Designing a helical minibinder against a Salimicrobium flagellar operon protein

How can a small helical protein grip a surface that mixes hydrocarbon, charge and exposed backbone? This site on a flagellar operon protein from Salimicrobium offers all three. Nonpolar side chains need covering, while charged and backbone groups need partners to replace any water they lose. Nothing here is measured: structures and binding effects alike are computational predictions.

The target sequence is: MEPKIHRSYHPMPLDVNRERSKPKETDRSFQEVLGQQLTLSKHARQRLEERNIEIPSEQWNKIGEKLTEAKRKGVRDSLVLTKEAVLVVNTNSNTVVTAMDKQSANSRLFTNIDGTIIM

The starting binder is: NFLSSPERRRLIIRYAIKFYDVIFKYIEEGLSEEEFEREFREKWREIGGDEREFRRIFRLFLDFLRNQ

Co-folded model of the target and the binder:
């Protein structure tokens, strides 16, 4: 009964479930220092960590202020360019949905973005 | 041909990313607008931009930066 080796090496182990079962449910508590109540999604936090990108808390505050103004102008999804990163932010949920470095942004097609903020 | 609001947004996004280093050099290093224009034009030529369109696109981008 040797063909079963393929079954025993299936890549669908618990890793996917563990990662998905551990969302940052308390995004609010984890991101309390971002002023303006800006929330960093699990995906965006992972992207920033993977690329070793740090955004100073003063800059997070300024981003939050700009996003408040963008929301008043009717922007729902904004690109935010900083010296360190390119962020995609949803203004209704005040959530940084994803983040990337300059090189990744240069090869990316951005759709459904209705505003741009350059810090 | 007039640029619509959606077309303007798309141009801003495209050139913000293509000119990322030039833009942040301007913002972070305190370049004069003349120095910024020179750097922007150099990058414009590097990417094969149409010189007849340069002034319009640069003005549009500079105005965007001033008014955001």
């Amino acid at each position: 009964m040797e063909p079963k080796i393929h079954r025993s090496y299936h890549p669908m182990p618990l890793d996917v479930n563990r990662e998905r079962s551990k969302p940052k449910e308390t995004d609010r508590s984890f991101q309390e220092v971002l002023g303006q109540q800006l929330t960093l999604s699990k995906h965006a936090r992972q992207r920033l960590e993977e690329r070793n990108i740090e955004i100073p808390s003063e800059q997070w505050n300024k981003i939050g202020e700009k996003l408040t103004e963008a929301k008043r102008k009717g922007v729902r999804d904004s690109l935010v360019l900083t010296k360190e990163a390119v962020l995609v932010v949803n203004t209704n949920s005040n959530t940084v949905v994803t983040a990337m470095d300059k090189q990744s942004a240069n090869s990316r097609l951005f759709t459904n973005i209705d505003g741009t903020i350059i810090m | 041909n007039f640029l619509s609001s959606p077309e303007r947004r798309r141009l801003i996004i495209r050139y913000a990313i293509k000119f990322y280093d030039v833009i942040f050099k301007y913002i972070e290093e305190g370049l004069s607008e003349e120095e910024f224009e020179r750097e922007f034009r150099e990058k414009w030529r590097e990417i094969g931009g149409d010189e007849r369109e340069f002034r319009r696109i640069f003005r549009l981008f500079l105005d965007f930066l001033r008014n955001q």

Each variant is made from the parent sequence, the best design at that point, and compared with it. Replacements are always in the binder, and the residues they contact belong to the target.

1. We begin with Q68E at the binder's tip, where Gln68 rests against target Ile118 and hydrogen-bonds to its backbone. Predicted binding is greatly reduced. Glutamate keeps the hydrogen bond, but both it and binder Leu65 lose their packing with Ile118. A charge may be poorly suited to this nonpolar neighbor.

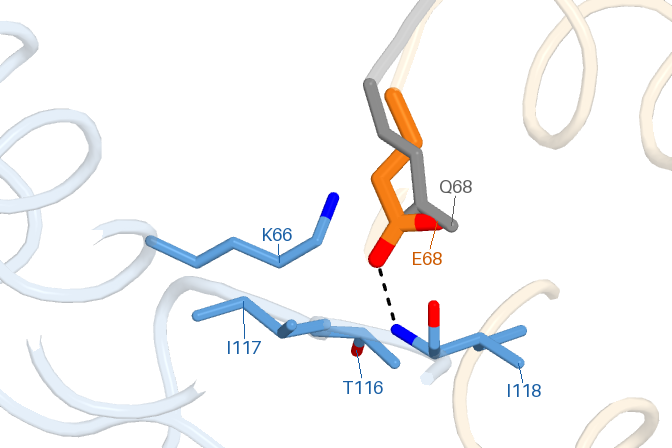
Q68E near target Lys66, Thr116, Ile117 and Ile118, with the old side chain gray, the new one orange and target residues blue. Throughout, dashed lines are the polar contacts of just the one model drawn; the text goes by what most predictions agree on, which may be fewer bonds.

2. A16E replaces a first-helix alanine that only grazes target Leu81 and Ile118. The change is predicted to impair binding severely. No reliable complex emerges, plausibly because a carboxylate is costly to bury between hydrocarbon side chains.

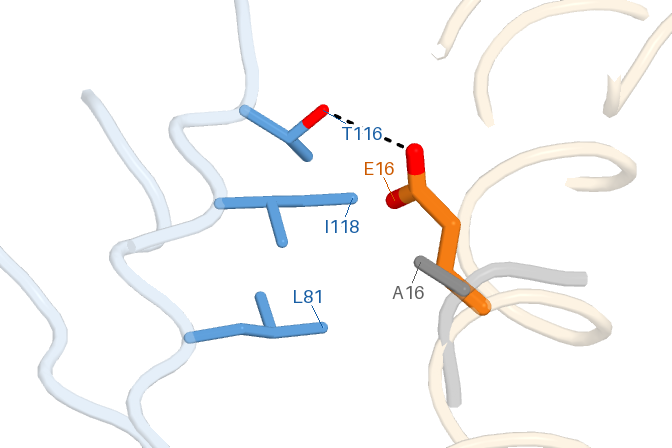
A16E with target Leu81, Thr116 and Ile118.

3. Next come I12P and I13T. Ile12 lies against target Thr116, and Ile13 against Leu79, Phe110 and Ile113. The pair brings a large predicted loss, and the binder's placement becomes uncertain. Proline may disrupt the helix, although its effect cannot be separated from threonine's.

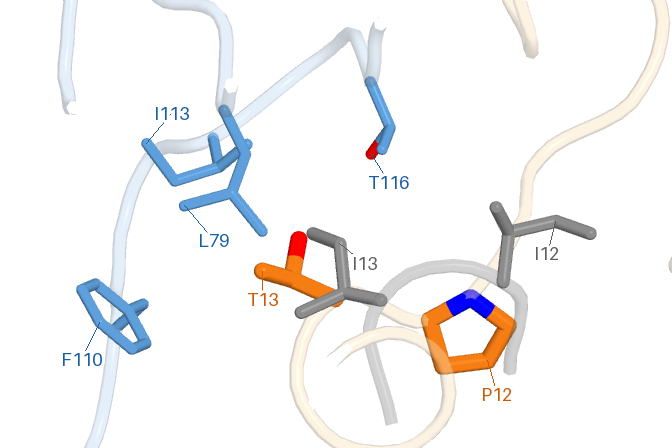
I12P and I13T with target Leu79, Phe110, Ile113 and Thr116.

4. R9Y exchanges a first-helix arginine that leans on target Asp114. This is predicted to be very damaging. Tyrosine still meets Asp114 and also reaches Gly115, so the contacts alone do not explain the result. Its rigid ring may fit this loop poorly.

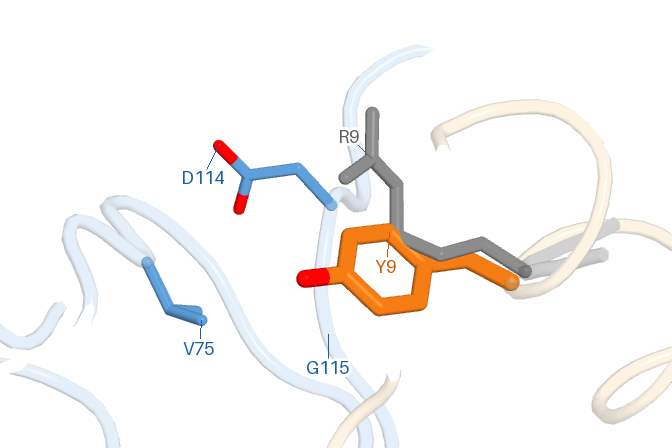
R9Y, with the old binder laid onto the new pose, near target Val75, Asp114 and Gly115.

5. Now take I17V with D21K. Ile17 covers target Ala105, Asn106 and Phe110, while Asp21 forms a salt bridge with Lys102. Together they are predicted to diminish binding sharply, leaving no dependable pose. Lysine facing lysine probably repels, and the shorter valine may contribute.

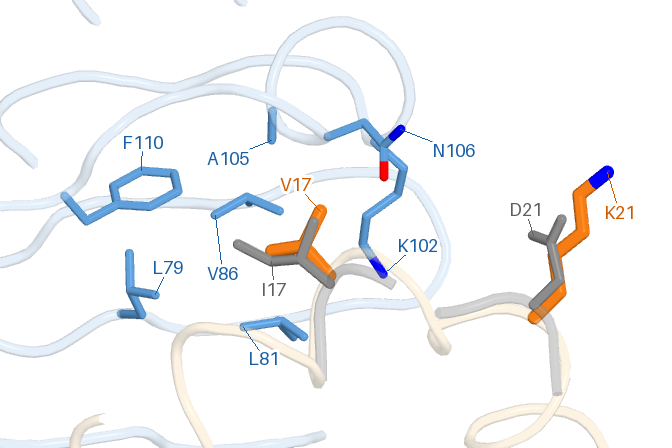
I17V and D21K with target Lys102, Ala105, Asn106, Phe110 and their neighbors.

6. A16I and E28R alter the alanine near target Leu81 and Ile118 and a glutamate touching Lys83. The predicted loss is large. Ile16 now presses against Leu81 and Ile118, and Arg28 bonds to the backbone of Met119, but binder Ile12, Phe61 and Leu65 lose their contacts. Added bulk may wedge the surfaces apart, or arginine may be unwelcome near Lys83.

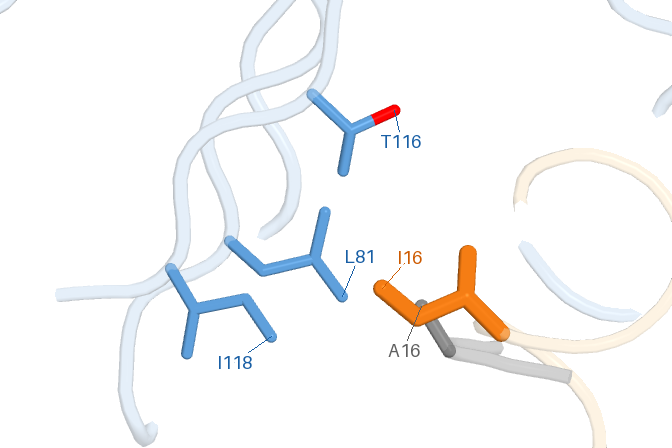
A16I with target Leu81, Thr116 and Ile118.

7. I13A and F24G shrink two side chains: Ile13, against target Leu79, Phe110 and Ile113, and Phe24, against Leu81, Thr82, Lys83 and Ile118. Predicted binding is reduced. Ala13 just brushes Leu79 and Thr116, Gly24 makes no lasting contact, and binder Tyr20 changes partners. Losing the ring is a plausible cause, though these replacements are not tested separately.

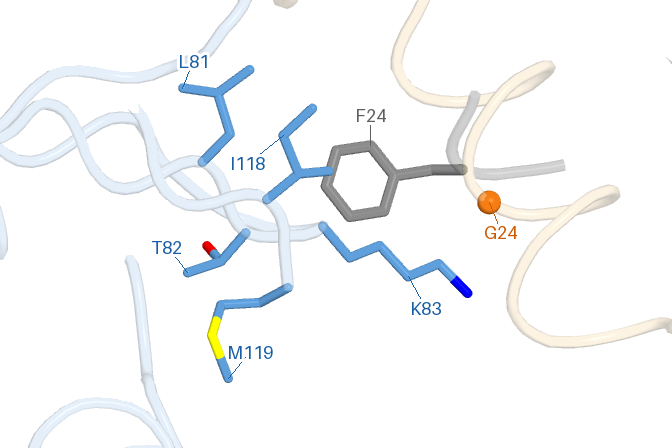
F24G with target Leu81, Thr82, Lys83, Ile118 and Met119.

8. Y20E and F24M replace that same ring and its aromatic neighbor. Tyr20 touches target Leu81, Val86 and Lys102 and hydrogen-bonds to the backbone of Thr82 and Ala85. The combination is predicted to impair binding greatly, and the modelled arrangement is unreliable. These side chains probably cannot reproduce the rings' broad coverage around Leu81.

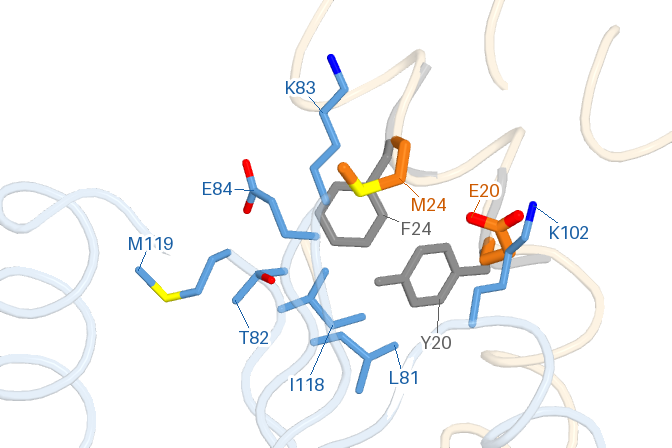
Y20E and F24M, laid onto the earlier pose, near target Leu81, Thr82, Lys83, Lys102 and Ile118.

9. I13L swaps the isoleucine beside target Leu79, Phe110 and Ile113 for its isomer. Predicted binding is essentially unchanged. Leucine keeps Leu79 and Ile113 but loses Phe110, while binder Ile17 picks up Leu79, apparently an even trade. The parent sequence keeps isoleucine.

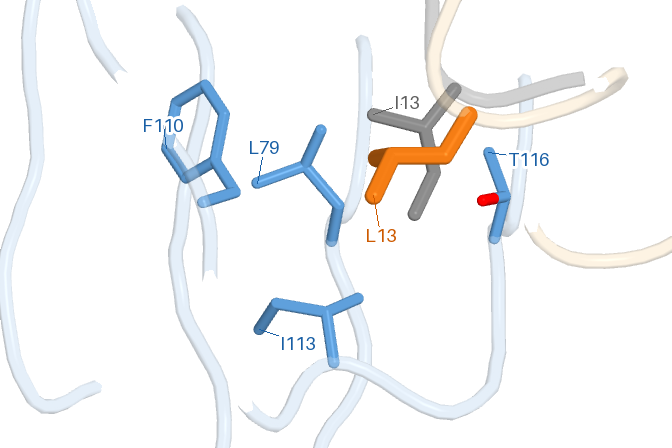
I13L with target Leu79, Phe110, Ile113 and Thr116.

10. N1Q lengthens the binder's first residue, which has no persistent partner on the target. It is predicted to be tolerated, with little change either way. Glutamine also stays clear of the interface, which likely explains this, and it is not retained.

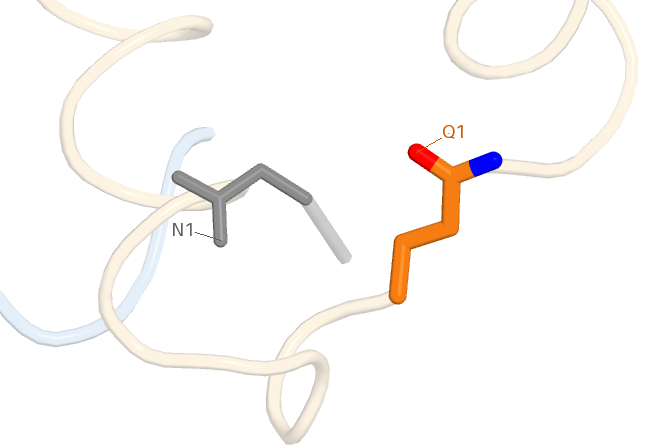
N1Q, with the old binder laid onto the new pose and no target residue close enough to draw.

11. R9E and D21G change the arginine beside target Asp114 and the aspartate paired with Lys102. Predicted binding is strongly reduced. Glu9 touches Asp114 and Gly115 and hydrogen-bonds to Thr116, but Gly21 loses the salt bridge and binder Phe61 leaves Ile118. The missing ion pair, or an acid beside Asp114, could outweigh the new bonds.

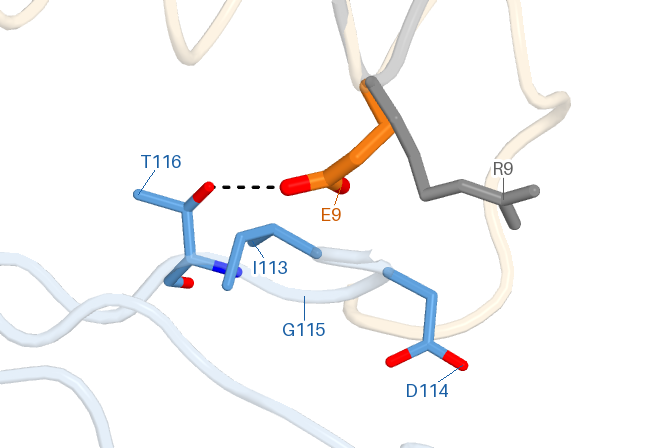
R9E with target Ile113, Asp114, Gly115 and Thr116.

12. Y20M and Q68V replace residues that combine packing with hydrogen bonds to target backbone, Tyr20 at Thr82 and Ala85, and Gln68 at Ile118. A large predicted loss follows, with no trustworthy pose. Neither new side chain can donate those bonds, which may be the reason.

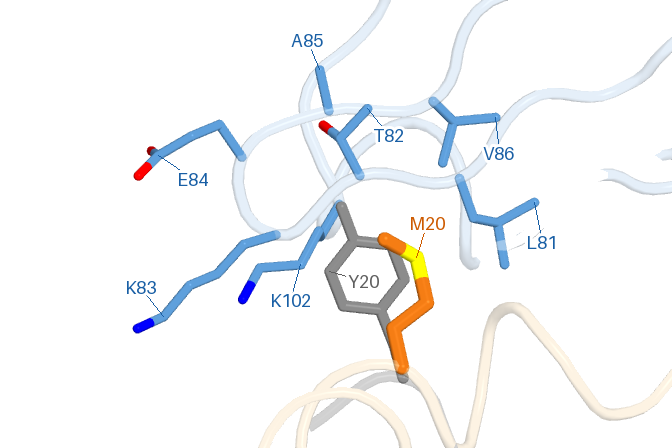
Y20M with target Leu81 through Val86 and Lys102.

13. I13A now appears with F64H. Ile13 contacts target Leu79, Phe110 and Ile113, and Phe64, on the third helix, covers Thr116 and Ile118. The pair is predicted to improve binding. Ala13 touches Ile113, His64 hydrogen-bonds to the backbone of Thr116, and binder Ile17 shifts from Phe110 toward Leu81 and Val86. A polar ring may suit this strand, and alanine may let the helix settle, but neither is isolated. Both enter the parent sequence.

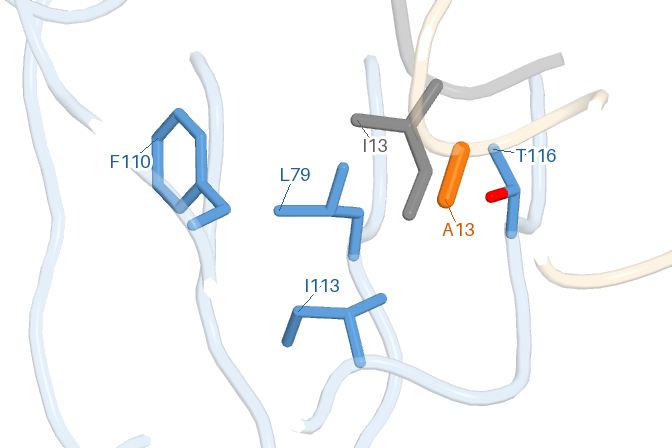
I13A with target Leu79, Phe110, Ile113 and Thr116.

14. I17Y enlarges a residue now nestled among target Leu79, Leu81, Val86, Ala105 and Asn106. It is predicted to be highly damaging. Tyrosine keeps Ala105 and Asn106 and reaches Phe110, but gives up the leucines and valine. The ring seems too large for isoleucine's niche.

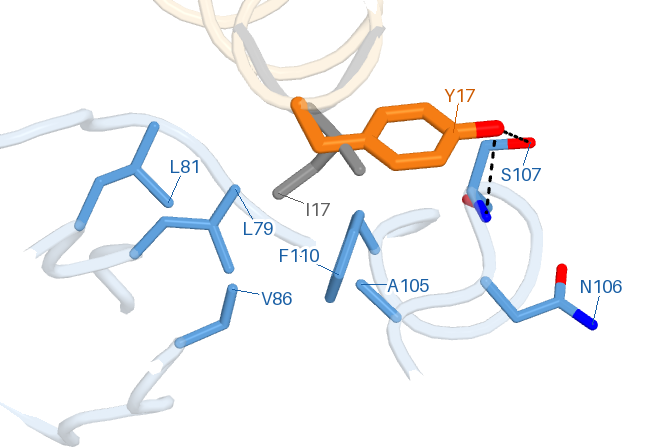
I17Y with target Leu79, Leu81, Val86, Ala105, Asn106 and Phe110.

15. A13L and K18N change the alanine against target Ile113 and a lysine that skims Asn106. They are predicted to diminish binding. Leu13 adds contact with Leu79, while Asn18 has no regular partner. Leucine was tolerated earlier, so the cost may come from its new surroundings or from losing the lysine.

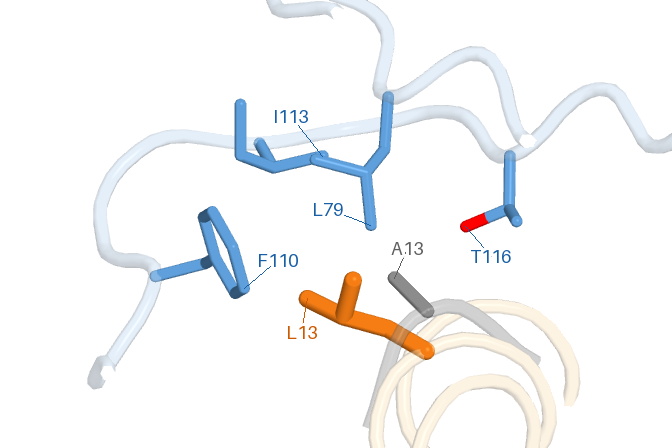
A13L with target Leu79, Phe110, Ile113 and Thr116.

16. Q68F returns to the terminal glutamine, which holds target Ile118 as before and now bonds to Lys66 through its own backbone. Predicted binding is markedly reduced. Phenylalanine lies against Ile117 and makes neither hydrogen bond. Taken with glutamate and valine, this suggests a preference for a neutral, polar side chain.

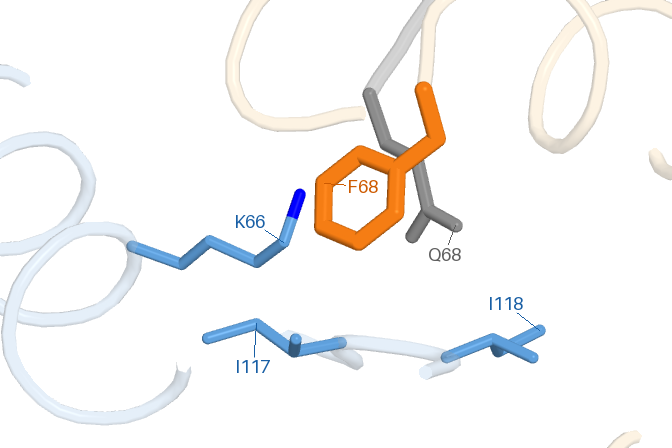
Q68F, with the old binder laid onto the new pose, near target Lys66, Ile117 and Ile118.

17. R9Q replaces the arginine that now both touches target Asp114 and bonds to its backbone. The result is a predicted gain. Gln9 lies along Asp114 and Gly115 and hydrogen-bonds with Thr116 through both side chain and backbone. Binder Pro6 reaches Asp114, and Arg10 engages Thr111 and Ile113, although Ile17 leaves Leu81 and Val86. A flexible, neutral amide may satisfy the strand without glutamate's charge or tyrosine's bulk. Gln9 joins the parent sequence.

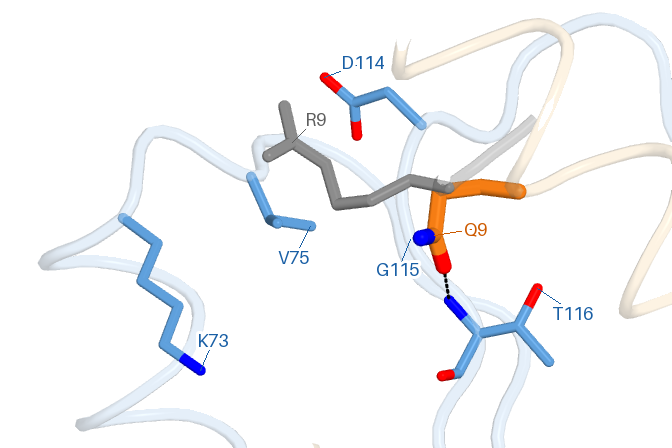
R9Q with target Lys73, Val75, Asp114, Gly115 and Thr116.

18. A13S and I17V alter Ala13, now against target Thr116, and Ile17, against Ala105, Asn106 and Phe110. They are predicted to impair binding substantially. Ser13 meets Leu79, Val17 loses Phe110, and binder Pro6, Gln9 and Arg10 each lose an interaction. Less hydrocarbon at these positions may unsettle the helix, though the blame cannot be divided.

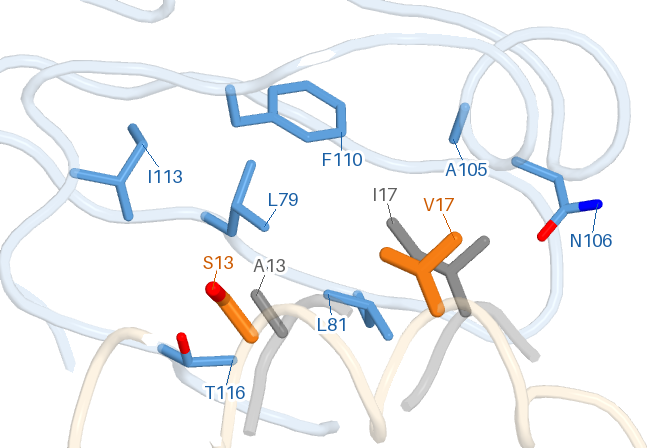
A13S and I17V with target Leu79, Ala105, Asn106, Phe110 and Thr116.

The best design overall is variant 17, carrying R9Q, I13A and F64H. Its modelled interface is confident, and its predicted binding is much improved over the start.

Its sequence is: NFLSSPERQRLIARYAIKFYDVIFKYIEEGLSEEEFEREFREKWREIGGDEREFRRIFRLFLDHLRNQ

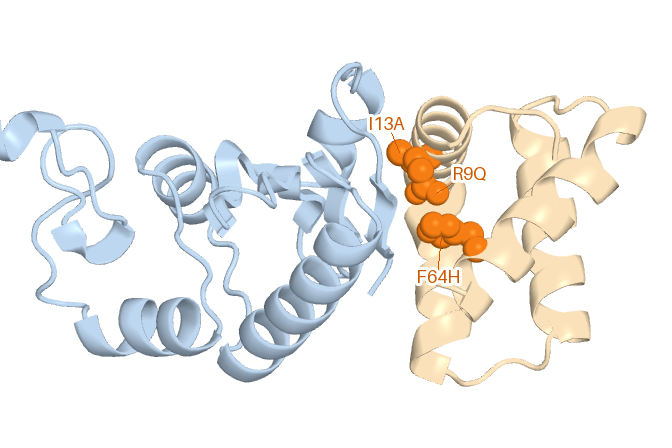
The final complex, with the target pale blue, the binder pale orange and the side chains from R9Q, I13A and F64H as orange spheres.

What, then, does this target want? The predictions favor a nonpolar center, with binder Tyr20 and Phe24 around target Leu81, Ile17 against Ala105 and Phe110, and Phe61 and Leu65 on Ile118. Small alanines suit positions 13 and 16, although 13 can accommodate more. Acids at 21 and 28 complement target Lys102 and Lys83. Along the target's last strand, the predictions favor polar side chains that bond to backbone: Gln9 and His64 at Thr116, and Gln68 at Ile118.

They disfavor charge at 16, aromatic rings at 9, 17 and 68, and an acid at 68. Evidence from paired replacements also argues, less firmly, against proline in the first helix, removal of the central rings and reversal of the acidic charges. Added contacts alone do not ensure a predicted gain, so each side chain should be judged by what its neighbors keep as well.